The target was a transporter protein from Bacteroidota, or possibly one domain of it. Its binding site lay mostly on helices, where acidic side chains sat beside aromatic and aliphatic ones.

Target sequence: MDIEKSFEDQVNNPMHGIKLVEILEYLYELYGWNELGDRLGINCFLNKPTFKSSLKFLRKTPWARDKVESLYLSSNKQSETIKT

The starting binder was a nanobody (VHH) of 118 residues: EVQLVESGGGVVQPGGSLRLSCAASGFTFYLYRMYWYRQAAGIERELIATIKTGSIGEYVDSVKGRFTISRDNSENTMYLQMNSLRAEDTGLYYCARLNNLEGGKLYWGQGTLVTVSS

A model of the two together, with the target as the first chain:
Amino acid sequence: MDIEKSFEDQVNNPMHGIKLVEILEYLYELYGWNELGDRLGINCFLNKPTFKSSLKFLRKTPWARDKVESLYLSSNKQSETIKT
Amino acid sequence: EVQLVESGGGVVQPGGSLRLSCAASGFTFYLYRMYWYRQAAGIERELIATIKTGSIGEYVDSVKGRFTISRDNSENTMYLQMNSLRAEDTGLYYCARLNNLEGGKLYWGQGTLVTVSS
């Protein structure tokens, strides 16, 4: 078994049950398209973005989806600390 | 499927109090800013309060100091505590969530009726 795969199988995925659209909506409210595109190097967020076009791109583009999900995890840690 | 269900409306005298609830399902509630709107007869729906996780509520001037928006993310429920109610507060009260896939339209609940009358 790949060590990287085994490690992820043993750790609860914090993304479990959260749809990509929900991640994108959350990040859009925090940063807006321009900040998201600049932070993540994702040009489709800088060129006439819509939620539909951005989701389509992310679903087809694993490196971009990984960056979006990583930003969500780092941004959401602050939110989760406060939500109680 | 996104569902929002309001409850807690009723008939109350001026100066009275009501607590409205909005039960949410079909989405990850704590990620989303939630809204309360109201609609009096013959008038467009108006925003009255909004709240996001980790922040205090924000209000329009006409309800500040009288209404308190809150949420319990563990119960997927938003609340509106309405105190010092006035006749002009009469209307249908809706909770809402933004739908970014449809150009910023809102998901709405069915509404709960608040009637303030002497």
């Amino acid at each position: 078994m790949d060590i990287e795969k085994s490690f992820e199988d043993q750790v609860n995925n914090p993304m479990h049950g959260i749809k990509l659209v929900e991640i994108l909506e959350y990040l859009y409210e925090l940063y807006g398209w321009n900040e998201l595109g600049d932070r993540l190097g994702i040009n489709c967020f800088l060129n006439k973005p819509t939620f539909k076009s951005s989701l389509k791109f992310l679903r087809k583009t694993p490196w971009a989806r990984d960056k979006v999900e990583s930003l969500y995890l780092s941004s959401n840690k602050q939110s989760e600390t406060i939500k109680t | 499927e996104v569902q929002l269900v309001e409850s807690g409306g009723g008939v109350v005298q001026p100066g009275g109090s009501l607590r409205l609830s909005c039960a949410a399902s079909g989405f990850t509630f704590y990620l989303y800013r939630m809204y309360w709107y109201r609609q009096a007869a013959g008038i467009e729906r108006e925003l009255i309060a909004t709240i996001k996780t980790g922040s205090i509520g924000e209000y329009v001037d006409s309800v500040k100091g009288r209404f308190t928006i809150s949420r319990d993310n563990s119960e997927n429920t938003m609340y509106l505590q309405m105190n010092s109610l006035r006749a002009e507060d009469t209307g249908l009260y809706y909770c809402a969530r933004l739908n970014n896939l449809e150009g910023g339209k809102l998901y709405w609940g069915q509404g709960t009726l608040v009637t303030v009358s002497s």

Every structure and binding outcome described here was predicted from models of the complex, and none was measured. Residues are numbered sequentially along each chain, without an antibody numbering scheme.

At the start, the binder engaged the site through two loops, CDR1 and CDR3. Its Tyr32, Arg97 and Asn100 converged on target Glu25, while its Thr28 hydrogen-bonded to target Glu22 and its Arg33 paired with target Glu29. Each variant was built from, and compared with, the best design so far, called the working design. All substitutions were in the binder.

## Design 1: p.Tyr32His

Histidine replaced Tyr32 of CDR1, which lay against target Glu22 and Glu25 and hydrogen-bonded to the latter. The design ranked worse and was set aside. No reliable binding arrangement emerged, but the shorter histidine probably could not reproduce tyrosine's combination of packing and reach.

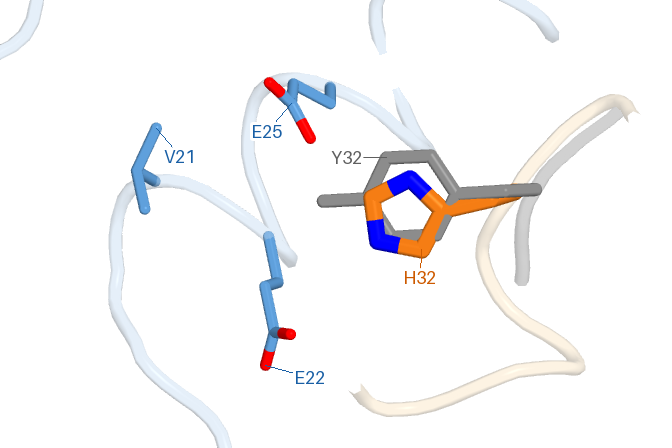
The p.Tyr32His substitution, with the old side chain in gray, the new one in orange, and target Val21, Glu22 and Glu25 in blue. In every panel, a dashed line is a polar contact in that particular model; the text goes by what most predictions agree on, which may be fewer bonds.

## Design 2: p.Arg33Tyr

Arg33 of CDR1, which formed a salt bridge with target Glu29, became tyrosine. Computed binding went down, so arginine stayed. The variant could not be placed on the target with confidence; a likely cause was that a neutral ring cannot supply the positive half of an ion pair.

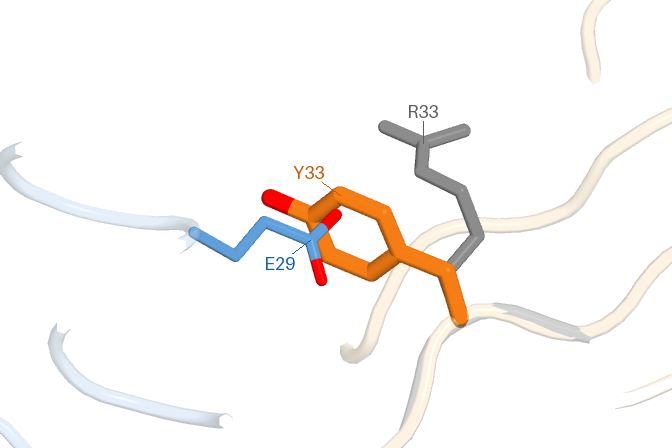
The p.Arg33Tyr variant laid onto the earlier design's pose, beside target Glu29.

## Design 3: p.Leu98Lys

Leu98 of CDR3, which only grazed target Glu25, was changed to lysine. The calculation favored the substitution, and it entered the working design. Lysine made no closer contact than leucine had. Its positive charge may have complemented the acidic site from a distance.

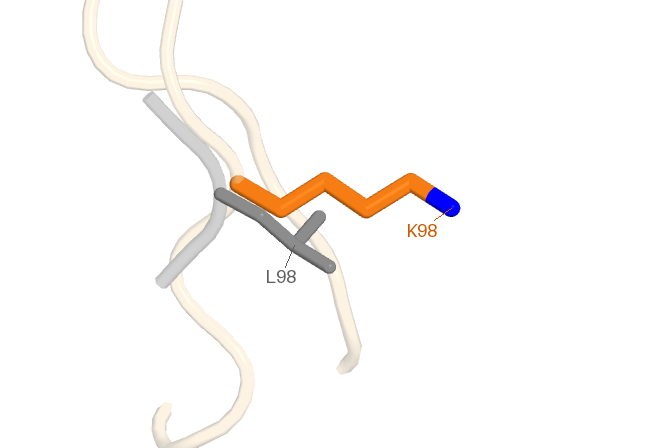
The p.Leu98Lys substitution, with no target residue near enough to be drawn.

## Design 4: p.Asn100Phe

Phenylalanine replaced Asn100 of CDR3, which rested against target Glu25 and Phe51 and hydrogen-bonded to Glu25 through both backbone and side chain. The ranking was about the same, and asparagine was retained. The ring lost both hydrogen bonds but extended the packing to target Tyr28, which suggested a roughly even trade.

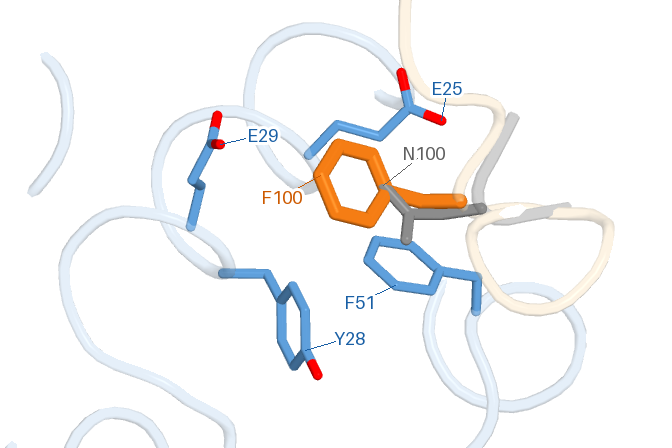
The p.Asn100Phe substitution among target Glu25, Tyr28, Glu29 and Phe51.

## Design 5: p.Gly54Asn

Gly54 of CDR2, which had no consistent contact with the target, became asparagine. The modelled interaction got much stronger, and Asn54 was carried forward with Lys98. Asparagine made no lasting contact either, so the contacts did not explain the gain. Replacing a flexible glycine may have steadied the loop.

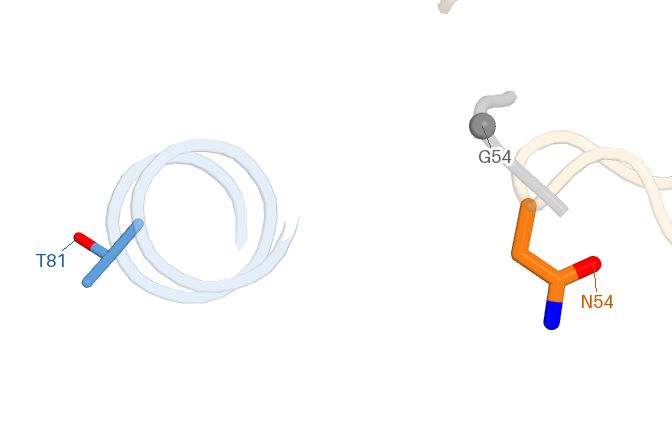
The p.Gly54Asn substitution, shown with target Thr81.

## Design 6: p.Tyr32Ala

Alanine replaced Tyr32, the CDR1 residue that packed against target Glu22 and Glu25 and hydrogen-bonded to Glu25. The design ranked far worse and was dropped. As with histidine, no dependable pose was found, consistent with a need for tyrosine's large ring and hydroxyl.

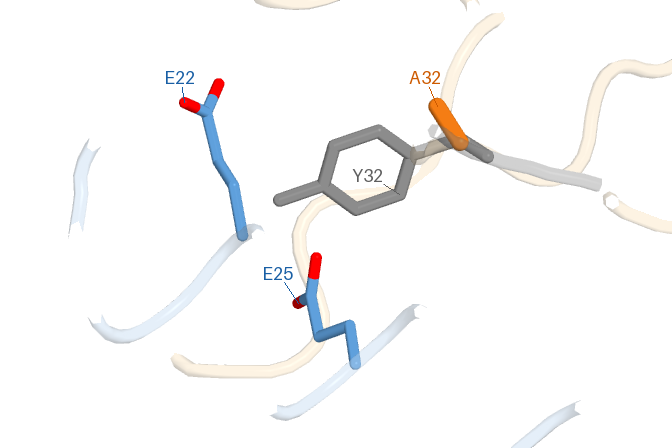
The p.Tyr32Ala substitution beside target Glu22 and Glu25.

## Design 7: p.Leu31Val/p.Thr53Val

Two residues became valine: Leu31 of CDR1, which touched target Glu22, Tyr26 and Tyr72, and Thr53 of CDR2, which touched Tyr26. Computed binding fell sharply, and neither substitution was kept.

Val31 no longer reached Tyr72, while Val53 added contacts with target Glu29 and Leu30. Binder Tyr30 gained a hydrogen bond to Tyr72, but target Glu25 lost its hydrogen bonds with binder Tyr32 and the Asn100 backbone, along with its salt bridge to Arg97. That disruption probably outweighed the gains, although it could not be assigned to either substitution alone.

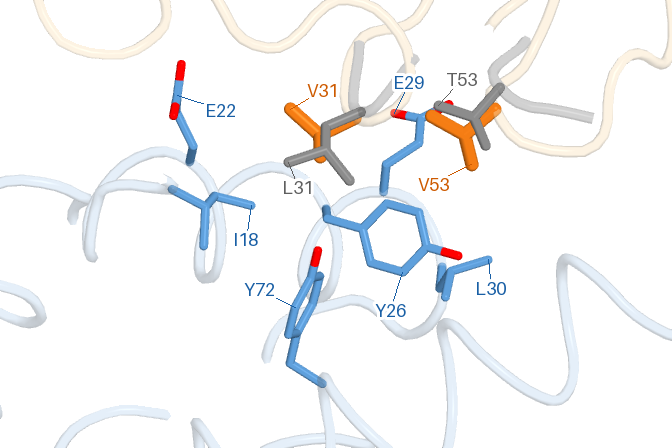
The p.Leu31Val/p.Thr53Val pair with target Ile18, Glu22, Tyr26, Glu29, Leu30 and Tyr72.

## Design 8: p.Asn100Arg

Asn100, hydrogen-bonded to target Glu25 and packed against it and Phe51, was changed to arginine. Computed binding was essentially unchanged, and the working design stood. Arginine reached target Tyr28 and formed a salt bridge with Glu29, but gave up the hydrogen bonds to Glu25. The gains and losses appeared to cancel.

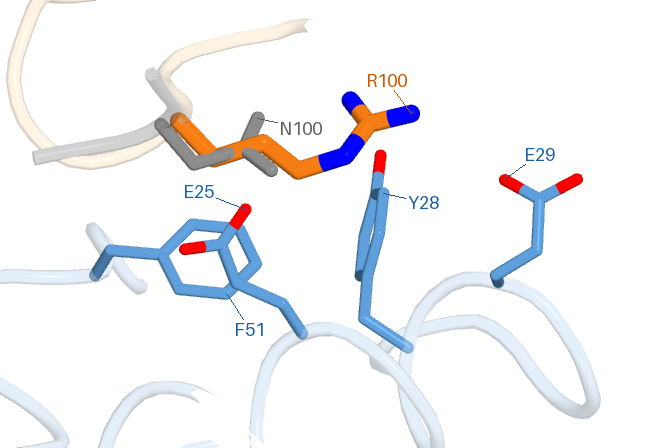
The p.Asn100Arg substitution among target Glu25, Tyr28, Glu29 and Phe51.

## Design 9: p.Asn99Gln

Asn99 of CDR3, in marginal contact with target Glu25, was lengthened to glutamine. The calculation strongly disfavored the change, which was discarded. The complex had no trustworthy geometry to inspect. Because both residues carry an amide, the result suggested that length mattered, perhaps for the shape of the loop.

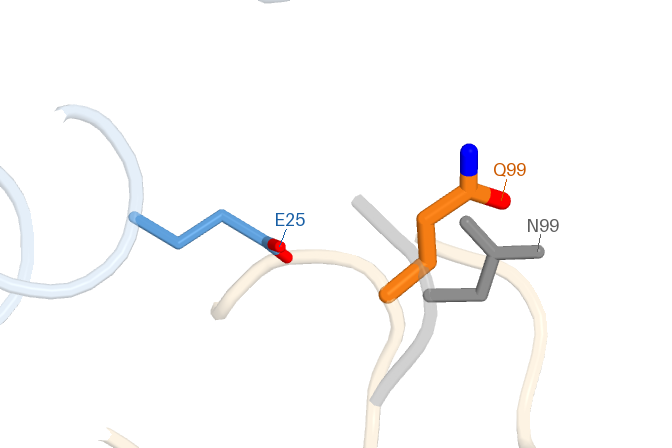
The p.Asn99Gln variant laid onto the earlier design's pose, near target Glu25.

## Design 10: p.Asn99Arg

Arginine replaced the same Asn99 at the fringe of target Glu25. This design was expected to be a much weaker binder and was not kept. Again, no convincing pose emerged. Any attraction to the glutamate was apparently insufficient to make up for replacing the compact asparagine.

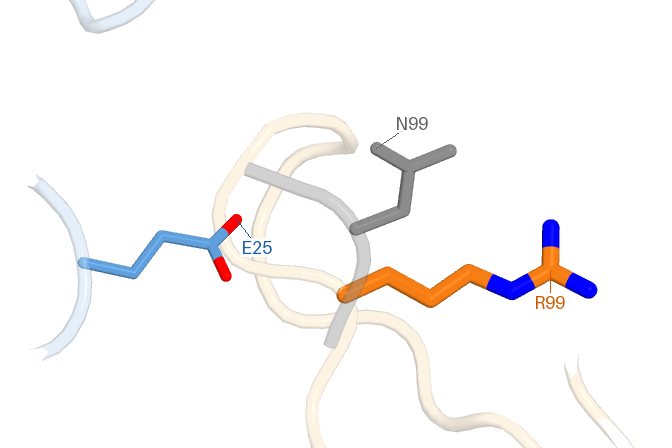
The p.Asn99Arg substitution near target Glu25.

## Design 11: p.Tyr30Arg/p.Asn100Leu

Tyr30 of CDR1, which brushed target Ile18, Tyr72 and Asn76, became arginine. Asn100, which hydrogen-bonded to target Glu25 and lay against it and Phe51, became leucine. The pair ranked better, and both joined the working design.

Arg30 formed hydrogen bonds to Tyr72 and Asn76. Leu100 gave up the side-chain hydrogen bond but preserved the backbone one to Glu25, and it packed against target Glu25, Tyr28 and Phe51. Phenylalanine and arginine had each reached Tyr28 only with that backbone bond lost. Either substitution, or both, could have produced the improvement.

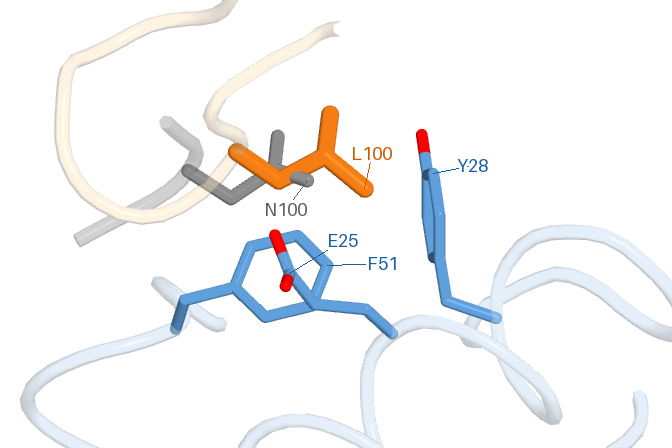
The p.Asn100Leu substitution with target Glu25, Tyr28 and Phe51.

## Design 12: p.Asn99Asp/p.Leu100Tyr

Aspartate replaced Asn99, which scarcely met target Glu25, and tyrosine replaced Leu100, which contacted target Glu25, Tyr28 and Phe51. The modelled interaction got much weaker, and the pair was dropped. Tyr100 retained leucine's contacts and added a hydrogen bond to target Glu29, but Asp99 put a negative charge close to Glu25. Repulsion was a plausible contributor.

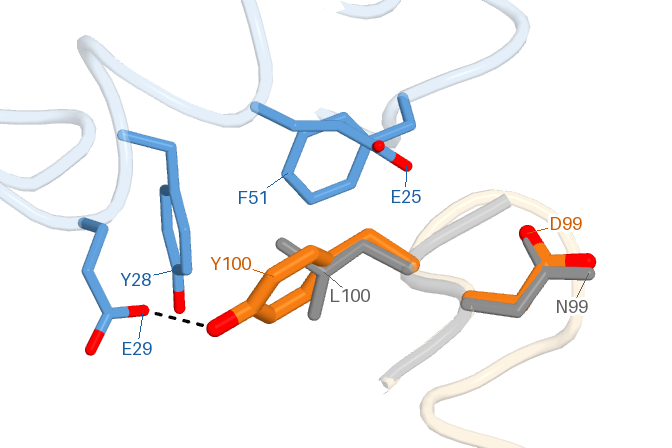
The p.Asn99Asp/p.Leu100Tyr pair among target Glu25, Tyr28, Glu29 and Phe51.

## Design 13: p.Asn99Asp

Asn99, on the edge of target Glu25, was next changed to aspartate alone. Computed binding went down, and asparagine remained. With the like charges close together, Glu25 lost its hydrogen bond to binder Tyr32 and its salt bridge to Arg97, and binder Arg33 stopped packing against target Glu29. Repulsion seemed to disturb the surrounding network. The larger loss in Design 12 suggested that Tyr100 had added a cost in that setting.

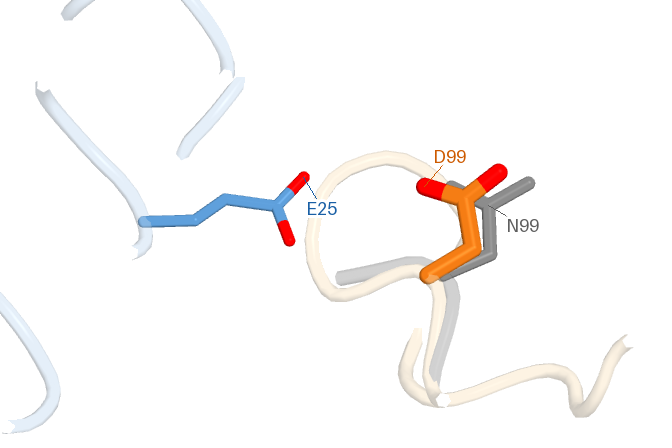
The p.Asn99Asp substitution beside target Glu25.

## Design 14: p.Leu100Val

Leu100, which spanned target Glu25, Tyr28 and Phe51, was shortened to valine. The design ranked worse and was set aside. Valine lost both the Tyr28 contact and the backbone hydrogen bond to Glu25, and binder Arg97 lost its salt bridge. Branched close to the backbone, valine probably lacked the reach that had let larger residues offset the missing hydrogen bond.

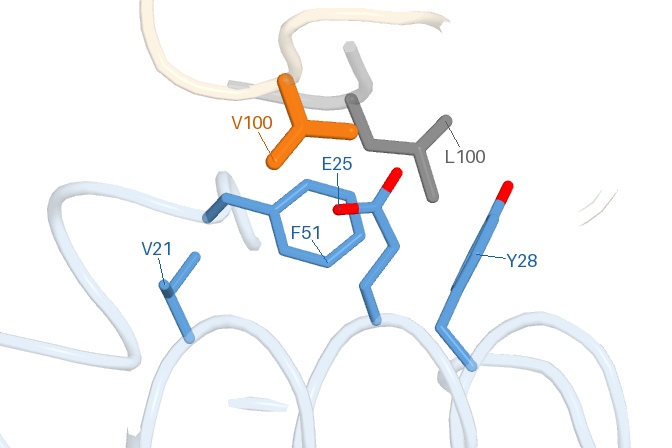
The p.Leu100Val substitution with target Val21, Glu25, Tyr28 and Phe51.

## Design 15: p.Lys98Asp

Lys98, which made only glancing contact with target Glu25, became aspartate. The charge reversal was strongly disfavored by the calculation, and lysine stayed. Asp98 had no persistent target contact, and binder Leu100 lost its backbone bond to Glu25 and its packing against target Tyr28. Together with Design 3, this suggested that position 98 sensed the site's negative charge.

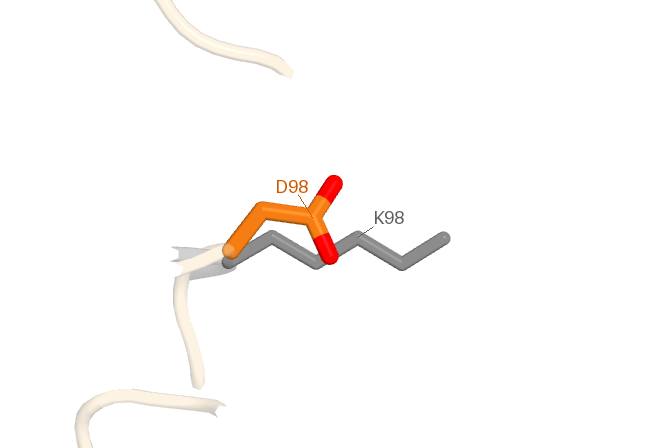
The p.Lys98Asp substitution, with no target residue close enough to appear.

## Design 16: p.Thr53Val/p.Leu100Phe

Valine replaced Thr53, which rested on target Tyr26, and phenylalanine replaced Leu100, which rested on target Glu25, Tyr28 and Phe51. The modelled interaction weakened, so neither was adopted. Val53 still touched Tyr26, while Phe100 added target Glu29 to its contacts but lost the backbone bond to Glu25. The cost may have come from losing that bond, threonine's hydroxyl, or both.

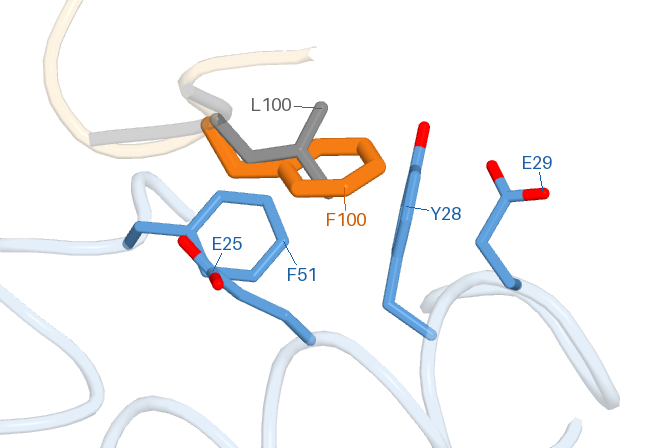
The p.Leu100Phe substitution among target Glu25, Tyr28, Glu29 and Phe51.

## Design 17: p.Leu101Glu

Leu101 of CDR3, nestled among target Val21, Phe51, Lys52 and Leu55, became glutamate. Computed binding dropped steeply, and leucine was retained. Glu101 gained a backbone hydrogen bond to target Glu25 but lost contact with Phe51 and Lys52. A carboxylate is costly to remove from water and probably suited this largely nonpolar patch poorly.

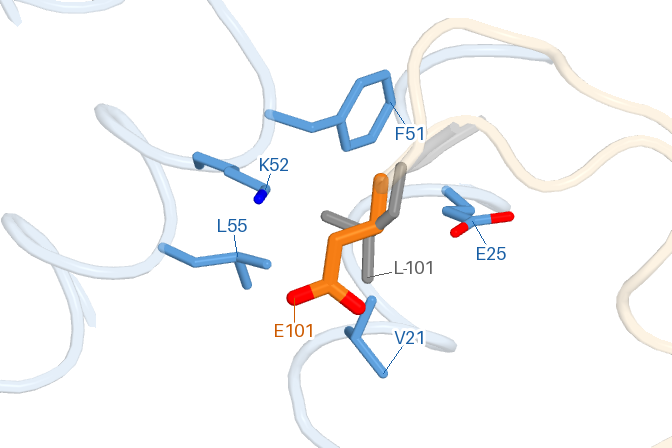
The p.Leu101Glu substitution with target Val21, Glu25, Phe51, Lys52 and Leu55.

## Design 18: p.Tyr32Ala/p.Leu101Phe

Alanine replaced Tyr32, the partner of target Glu22 and Glu25, and phenylalanine replaced Leu101 against target Val21, Phe51, Lys52 and Leu55. The design ranked far worse and was discarded. Ala32 made no sustained contact, while Phe101 lost Lys52 and gained target Leu24 and Glu25. Since p.Tyr32Ala alone had been strongly disfavored, it could account for the result, leaving the effect of Phe101 uncertain.

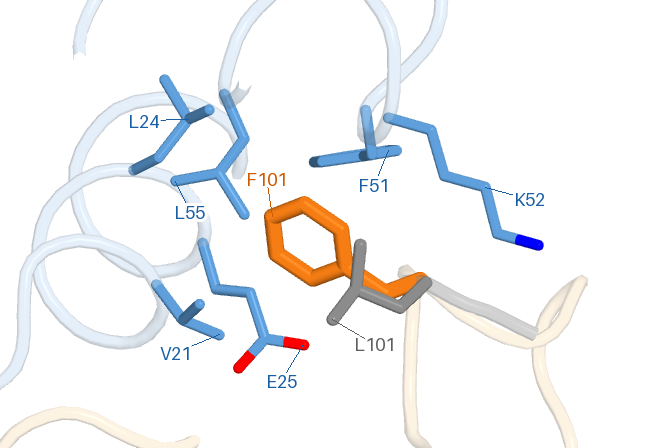
The p.Leu101Phe substitution with target Val21, Leu24, Glu25, Phe51, Lys52 and Leu55.

## What the predictions favored

The best design overall was Design 11, which carried p.Tyr30Arg/p.Gly54Asn/p.Leu98Lys/p.Asn100Leu relative to the start. It was expected to be a much stronger binder than the starting nanobody, and its interface was predicted with moderate confidence.

Its sequence was: EVQLVESGGGVVQPGGSLRLSCAASGFTFRLYRMYWYRQAAGIERELIATIKTNSIGEYVDSVKGRFTISRDNSENTMYLQMNSLRAEDTGLYYCARKNLLEGGKLYWGQGTLVTVSS

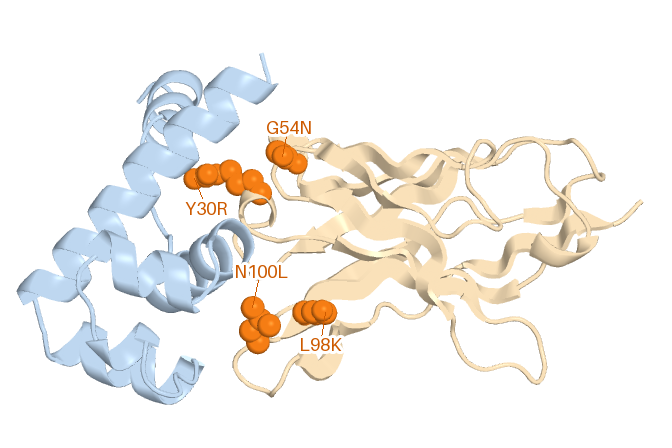
The whole final complex, with the target in pale blue, the binder in pale orange, and side chains that differ from the start as orange spheres.

The predictions favored a binder that satisfied the target's row of glutamates. On the binder, this meant tyrosine at 32 and arginine at 97 for Glu25, arginine at 33 for Glu29, and threonine at 28 for Glu22, although positions 28 and 97 were never varied. Leucines at 100 and 101 covered the nonpolar surface around target Phe51, with Leu100 reaching Tyr28 while keeping its backbone bond to Glu25. Binder Leu31 and Thr53 packed against target Tyr26, and Arg30, tested only alongside Leu100, supplied hydrogen bonds to target Tyr72 and Asn76.

Positions with little direct contact also mattered: the calculation preferred asparagine at 54 and 99 and a positive charge at 98. It disfavored acidic residues at 98, 99 and 101, longer side chains at 99, smaller ones at 32, tyrosine at 33 and valine at 100. New contacts gained while the polar network around target Glu25 came apart did not improve predicted binding.